# Shaping a minibinder for a mycobacterial phage protein

How can a small helical protein satisfy a surface that is greasy in some places and charged in others? This site, on a bacteriophage protein from Mycobacteriaceae, mixes tryptophans, leucines and methionine with arginines, amides and open backbone. A binder must cover the nonpolar groups without stranding the polar ones.

Target sequence: MSKDHWWWNIPEFVQAQQNERFRAWVETLSLGLELSTVNFHDIIPDLPPHDIFSDEAILIAEKAFLNRFESRQDMDDNWDVAVKFLKYLGQAYVEKLECRWVWQPIVNKYWETEGPAIEFPWPTNMLLALNPILNSAVRRRSGSDWLFVFRNNREDYDAWKAQGSPKSWDWP

Starting minibinder, 67 residues: MEKIASDKLFEIIKSFGVEEEDIKQAFNNVKVQSEELSEPIVRSILSHLVMHGVISKEEAEEIFKRA

Structure prediction before any mutation:
Amino acid sequence: MSKDHWWWNIPEFVQAQQNERFRAWVETLSLGLELSTVNFHDIIPDLPPHDIFSDEAILIAEKAFLNRFESRQDMDDNWDVAVKFLKYLGQAYVEKLECRWVWQPIVNKYWETEGPAIEFPWPTNMLLALNPILNSAVRRRSGSDWLFVFRNNREDYDAWKAQGSPKSWDWP
Amino acid sequence: MEKIASDKLFEIIKSFGVEEEDIKQAFNNVKVQSEELSEPIVRSILSHLVMHGVISKEEAEEIFKRA
């Protein structure tokens, strides 16, 4: 039986996965990748063709993102382009760390952000909202924020794999 | 550790110079459900802040001690 995190017991969260915007998100991204109509090289031309989600690739992608956007306002004004980088980064988690896309609803004062997020396959209290990672990266402009966060999550992924990738666990 | 009020943890973290937006994102990403936070949830919030480069591990330990 598939193990679901505790938020799958929240009706608003379950309903959010049927949200029209989320269904369009998953459908467009999944189908576009399958049919090659979504091509990350269009916005990140220097992506290594061998592995577009390697650690090197993620650094190249953040560099391209920082070259494209000077500020959070610039991202907000050009969301049609910014969202492509968000899709790239989230897809890196899906492809490399066995994650999946979910839609985060607004539920209470602590769940203030609605939109696409990444669910990890391992025991954790966290969902990963990607917009804040983009916001932080453009503010800090270190060039390595995306990889830093990604590698930290990979440590949790590696620990989970070392335990045999359990599909079921007790929630703390 | 005893449970801690979410607002108290928020203010402790803020006192370390963390911007409110970053604290709110940690609460959002950890999927806090309750105004009273258990030790595992507090550790998850602090872990989020460390994993995202917002605070150091040393700062996380100090915040935890104050909680």

All structures and outcomes here are model predictions, not laboratory measurements. Each step mutates the template, meaning the best design so far, and is compared with it. Mutations are always in the binder, and the residues they contact are the target's.

## 1. N29D+S34T

Asn29, in binder helix 2, rests on the target's Leu127 and shares a backbone hydrogen bond with it. Loop residue Ser34 grazes Tyr110. Is N29D+S34T worth synthesizing for tighter binding?

Result: Yes, binding is predicted to improve, and this becomes the template. Asp29 keeps the Leu127 contacts and adds a hydrogen bond to the Ala129 backbone, while Thr34 still only grazes Tyr110. That bond may explain the gain, though neither mutation is tested alone.

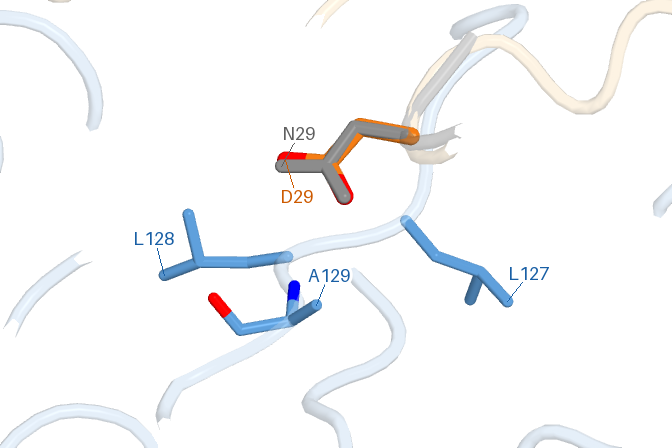
N29D beside target Leu127, Leu128 and Ala129, with the old side chain gray, the new one orange and the target blue. Only one of the repeated predictions is pictured each time, with dashes for its possible hydrogen bonds; the text counts only contacts that most of the models share.

## 2. K24G+Q25E+E35F+S47Q

In helix 2, Lys24 brushes Tyr110 and Glu112, and Gln25 lies against Pro132. Loop residue Glu35 pairs with Lys109, and Ser47 in helix 3 skims Met126. Weaker or stronger with all four mutations?

Result: Much weaker, by prediction, with no reliable binding arrangement. Glycine may loosen the helix and phenylalanine cannot form a salt bridge, but the causes cannot be separated.

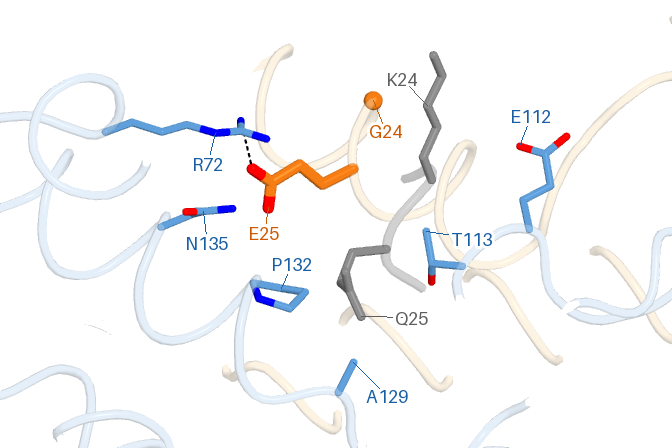
Q25E and K24G with target Arg72, Glu112, Thr113, Ala129, Pro132 and Asn135.

## 3. M51R

Met51, in helix 3, nestles against Met126, Asn152 and Asn153, and its backbone bonds to Asn152. Is M51R likely to hurt the interaction?

Result: Yes, it is predicted to. Arg51 keeps Asn152 and gains a salt bridge to Asp156, but gives up Met126 and Asn153. Binder Glu21 and Asp22 also lose bridges to target Arg139 and Arg140, respectively. The new charge pair apparently cannot repay these losses.

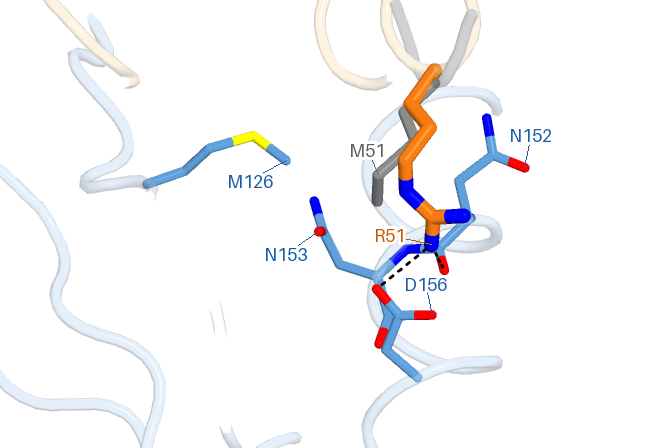
M51R with target Met126, Asn152, Asn153 and Asp156.

## 4. K31N

Loop residue Lys31 lies among Trp6, Trp7, Trp111 and Leu127 and hydrogen-bonds to Gln104. Is K31N worth making?

Result: No, it is expected to bind far worse, and no dependable pose emerges. A short polar amide is probably a poor cover for this nonpolar patch.

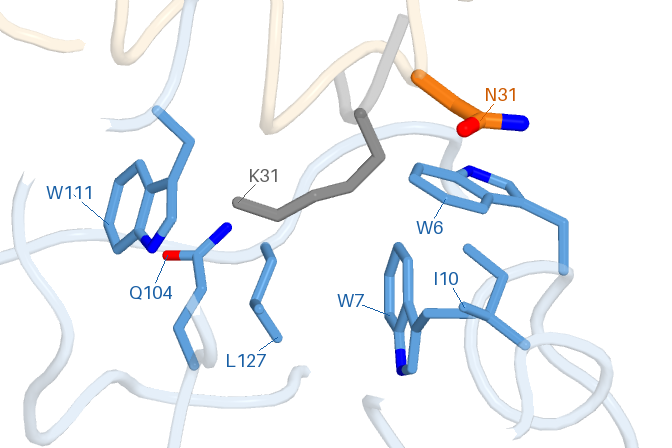
K31N with target Trp6, Trp7, Ile10, Gln104, Trp111 and Leu127.

## 5. K31F+M51S

Lys31 occupies the tryptophan patch, and Met51 contacts Met126, Asn152 and Asn153. Weaker or stronger with K31F+M51S?

Result: Far weaker in the model. Phe31 touches Trp6, Trp7, Ile10, Phe13, Gln104, Val107 and Leu127, but forms no hydrogen bond. Ser51 keeps only its backbone bond to Asn152. Lost packing at 51 could outweigh a well-surrounded ring, or the ring itself may fit badly.

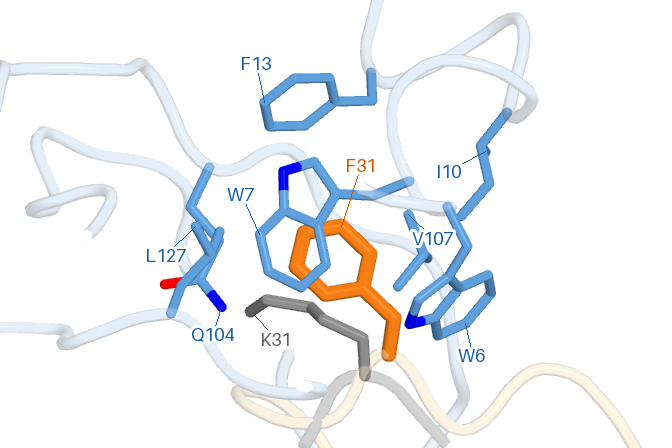
K31F with target Trp6, Trp7, Ile10, Phe13, Gln104, Val107 and Leu127.

## 6. E21R+N28Y+D29N+M51Q

In helix 2, Glu21 pairs with Arg72 and Arg139, Asn28 bonds to Gln104 and the Glu112 and Thr113 backbone, and Asp29 holds Leu127 and Ala129. Met51 sits against Met126, Asn152 and Asn153. Would these mutations harm the interaction?

Result: Yes, severely, according to the prediction, which finds no convincing pose. An arginine facing two target arginines suggests repulsion, although the other mutations may contribute.

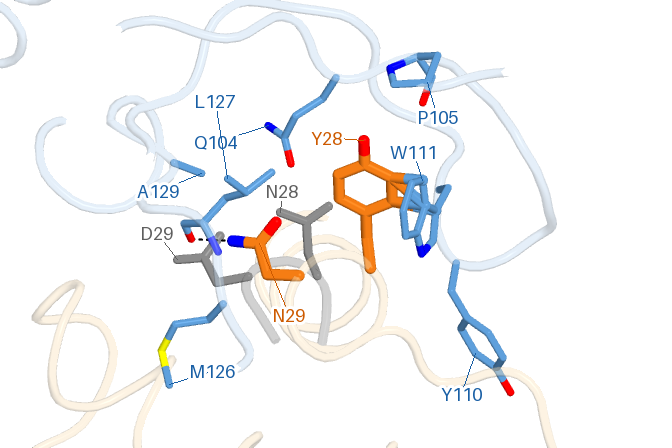
N28Y and D29N with target Gln104, Pro105, Tyr110, Trp111, Met126, Leu127 and Ala129.

## 7. E19A+E35Y

Both glutamates sit in loops, Glu19 pairing with Arg139 and Glu35 with Lys109. Does E19A+E35Y merit synthesis?

Result: No, predicted binding is far worse, and the binder has no trustworthy placement. Removing two acids that face positive charges is a plausible cause.

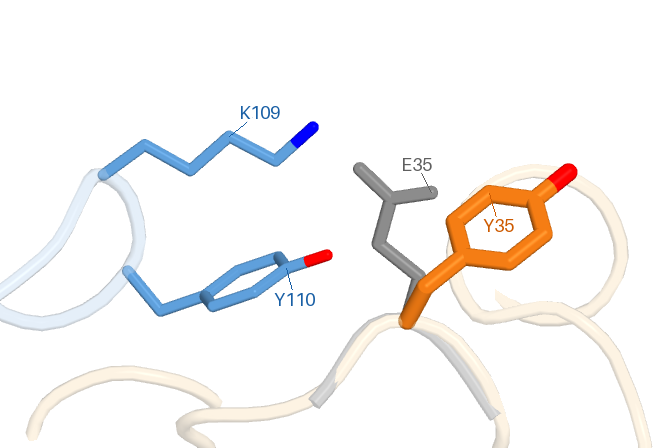
E35Y, laid onto the template's pose, with target Lys109 and Tyr110.

## 8. D22N

Asp22, in helix 2, forms salt bridges with Arg139 and Arg140. Weaker or stronger with D22N?

Result: Much weaker, the model predicts, with no reliable pose. Asparagine keeps roughly the same shape but is neutral, which points to the charge as the important feature.

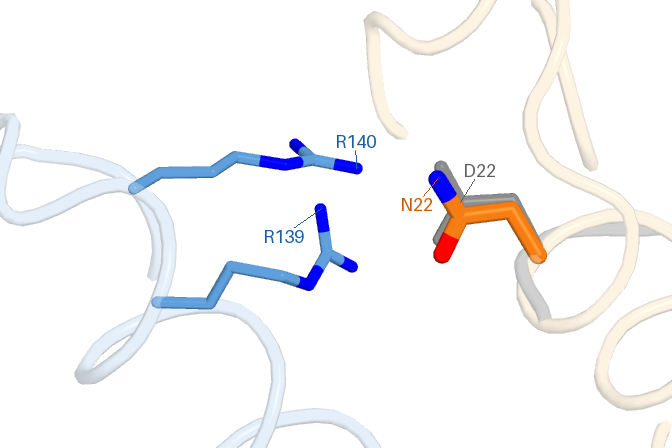
D22N, laid onto the template's pose, with target Arg139 and Arg140.

## 9. D22A

Asp22 again starts out paired with Arg139 and Arg140. Is D22A likely to damage the interaction?

Result: Yes, the predicted loss is large, and again no credible pose appears. Alanine suits helices but offers arginine no charge, supporting the inference that this position needs an acid.

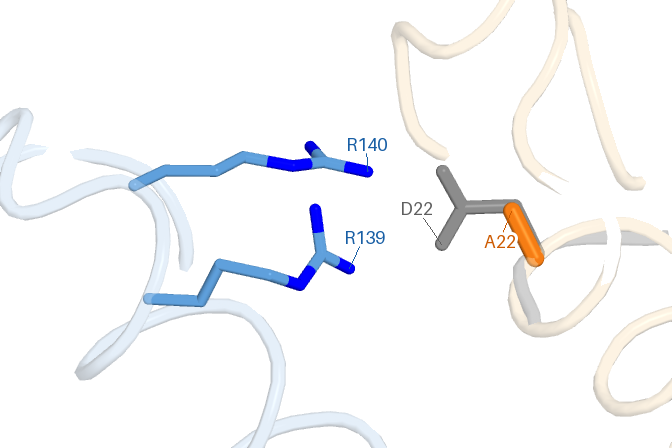
D22A, laid onto the template's pose, with target Arg139 and Arg140.

## 10. M51K

Met51 lies against Met126, Asn152 and Asn153. Is M51K worth synthesizing?

Result: Yes, tighter binding is predicted, and Lys51 enters the template. It leaves Met126 but keeps Asn152, hydrogen-bonds to Asn153 and pairs with Asp156. Binder Lys31 and Ile41 also gain contacts with target Asn125. Arginine reached Asp156 too, so lysine's advantage may be that it still engages Asn153.

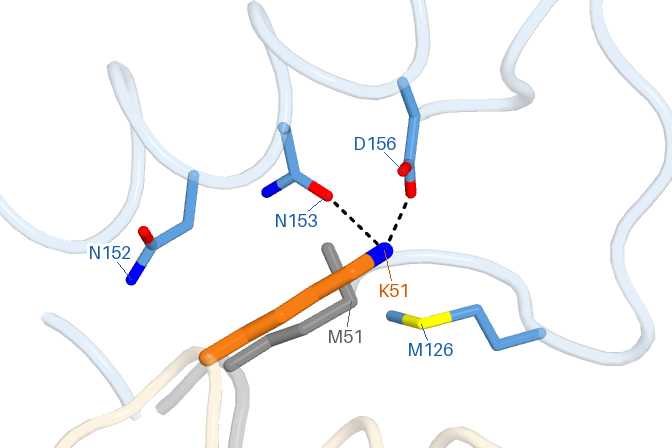
M51K with target Met126, Asn152, Asn153 and Asp156.

## 11. Q25A+G53N

Gln25 rests on Pro132, and Gly53, in the loop after helix 3, is just within reach of Phe148. Weaker or stronger with Q25A+G53N?

Result: Weaker, as modelled. Ala25 keeps Pro132, and Asn53 meets Arg140 and Phe148. However, binder Lys31 and Ile41 release target Asn125, and Lys51 loses Asn153. The binder may shift to accommodate Asn53, though neither mutation is isolated.

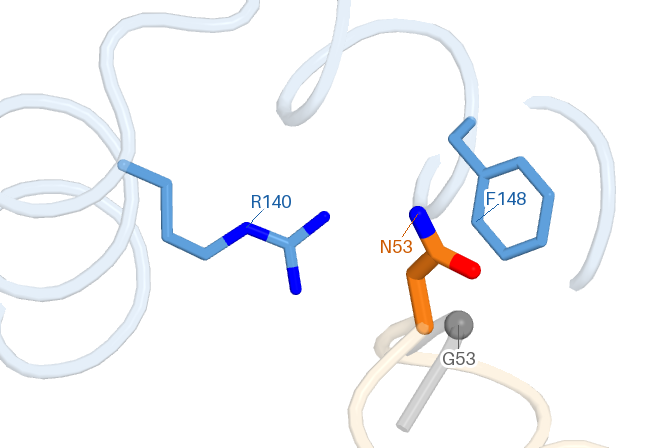
G53N with target Arg140 and Phe148.

## 12. E19D+E35L+P40L+V50F

In this template, Glu19 has no steady partner and Glu35 makes a backbone bond to Tyr110. In helix 3, Pro40 sits on Pro172, while Val50 grazes Phe148 and Asn152. Would these mutations hurt?

Result: Yes, predicted binding falls sharply. Asp19 finds no partner, and Leu35, Leu40 and Phe50 make only glancing contacts. The Tyr110 bond and Pro172 packing disappear, so the added bulk seems to buy nothing.

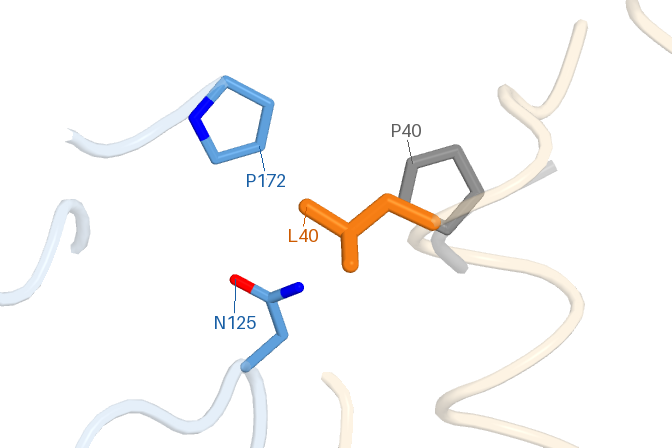
P40L with target Asn125 and Pro172.

## 13. N28Q+V30I+K31R+V32G

Asn28 bonds to Thr113. In the following loop, Val30 skims Asn125 and Met126, Lys31 fills the tryptophan patch, and Val32 contacts Tyr110 and Trp111. Is this variant worth making?

Result: No, it is expected to bind far worse. Ile30 settles against Asn125 and Met126, but Gln28 loses its bond, Arg31 lies against only Trp6 and Tyr110, and Gly32 has no steady contact. Together they probably unseat the loop.

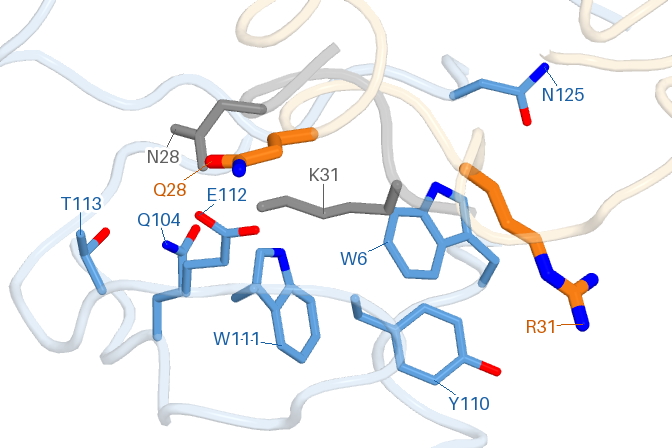
K31R and N28Q with target Trp6, Gln104, Tyr110, Trp111, Glu112, Thr113 and Asn125.

## 14. S47R

Ser47, a helical turn from Lys51, now makes no lasting target contact. Weaker or stronger with S47R?

Result: Weaker, by prediction. Arg47 covers Met126 and pairs with Asp156, but binder Lys31 and Ile41 lose target Asn125. Lys51 already pairs with Asp156, so the two positive side chains may compete.

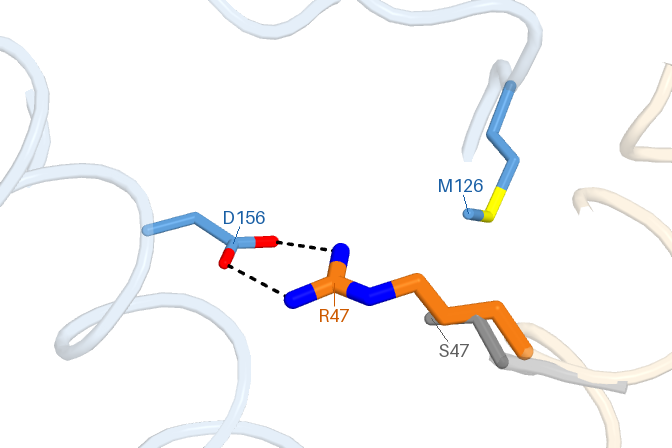
S47R with target Met126 and Asp156.

## 15. V32S+P40Q+K51Y+H52Y

Val32 contacts Tyr110 and Trp111, and Pro40 meets Pro172. In helix 3, Lys51 engages Asn152, Asn153 and Asp156, while His52 rests on Ile133 and Val149 and bonds through its backbone to Arg140. Are these mutations likely to hurt?

Result: Yes, the model predicts a large loss. Gln40 adds Trp171 and Tyr52 adds Leu128, but Ser32 leaves Tyr110. Tyr51 loses Asn153 and trades the Asp156 salt bridge for a hydrogen bond. These exchanges do not clearly explain so large a drop.

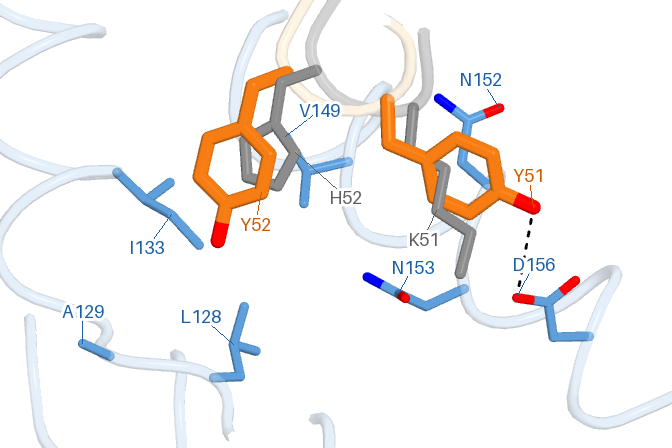
K51Y and H52Y with target Leu128, Ala129, Ile133, Val149, Asn152, Asn153 and Asp156.

## 16. Q25A+K31P+S47R+K51M

Gln25 touches Pro132, and Ser47 has no steady partner. Lys31 spans the tryptophan patch and bonds to Gln104 and Asn125, while Lys51 engages Asn152, Asn153 and Asp156. Is this combination worth synthesizing?

Result: Yes, predicted binding improves, making it the template. Ala25 keeps Pro132, and Pro31 sits on Trp6 and Trp7, perhaps stiffening the loop. Arg47 takes over Asp156, and both it and Met51 cover Met126. Binder Asp7 and Phe10 gain target Tyr110 as Val32 leaves it. Removing Lys51 may relieve the competition suggested in step 14, but no single mutation can claim the gain.

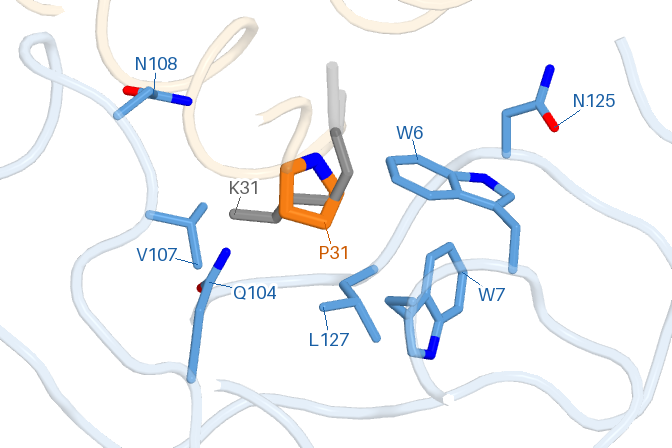
K31P with target Trp6, Trp7, Gln104, Val107, Asn108, Asn125 and Leu127.

## 17. A25S

Ala25, in helix 2, lies against Pro132. Weaker or stronger with A25S?

Result: Neither, as predicted binding is about the same, and the template keeps alanine. Ser25 makes the same contact, and its hydroxyl apparently adds nothing.

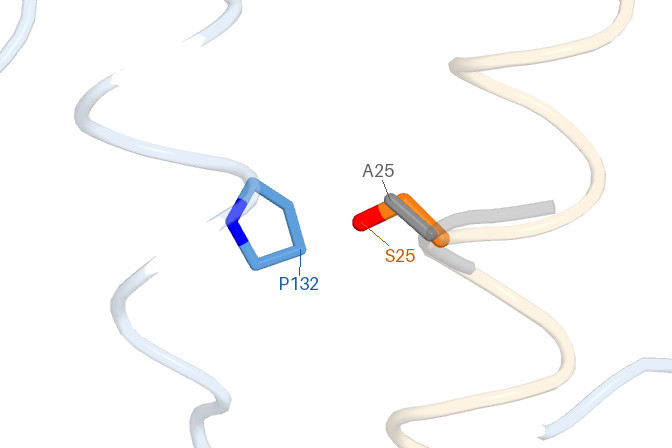
A25S with target Pro132.

## What this target wants

The best design comes from step 16 and carries Q25A+N29D+K31P+S34T+S47R, with Met51 restored. Its modelled interface is confident, and it is predicted to bind far better than the start.

Final sequence: MEKIASDKLFEIIKSFGVEEEDIKAAFNDVPVQTEELSEPIVRSILRHLVMHGVISKEEAEEIFKRA

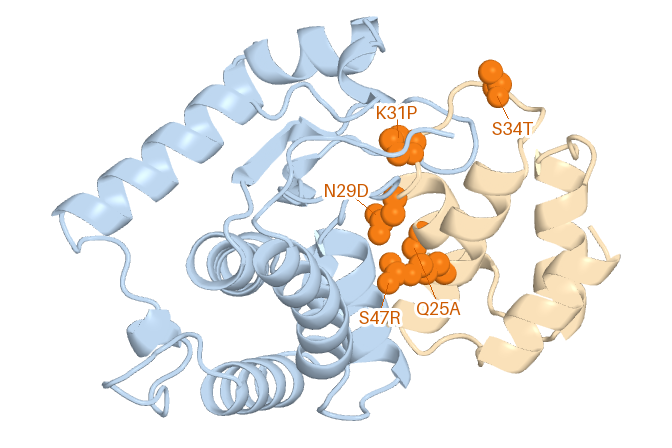
The final complex, with the target pale blue, the binder pale orange and side chains that differ from the start as orange spheres.

The predictions favor acids facing the target's positive charges. The clearest case is binder Asp22 at target Arg139. With less direct evidence, they also favor Glu21 at Arg72 and Arg139, Glu35 at Lys109, and Asp29 against the Ala129 backbone.

In the binder's central loop, they favor nonpolar cover for target Trp6 and Trp7, from lysine's long chain or, in the best combination, Pro31. Binder helix 1 and Phe27 gather around target Tyr110, and a small residue suffices at binder position 25.

On helix 3, they favor one positive partner for target Asp156: either Lys51, or Arg47 with Met51 packed beside it. Binder Pro40 and His52 supply further packing, on target Pro172 and on Ile133 and Val149, respectively.

They disfavor neutralizing Asp22, asparagine at 31, arginine at 51, and Arg47 alongside Lys51. Bulky replacements at 35 also fare poorly, though only tested with other mutations. Extra local contacts are no guarantee of better predicted binding, since they often come with losses elsewhere.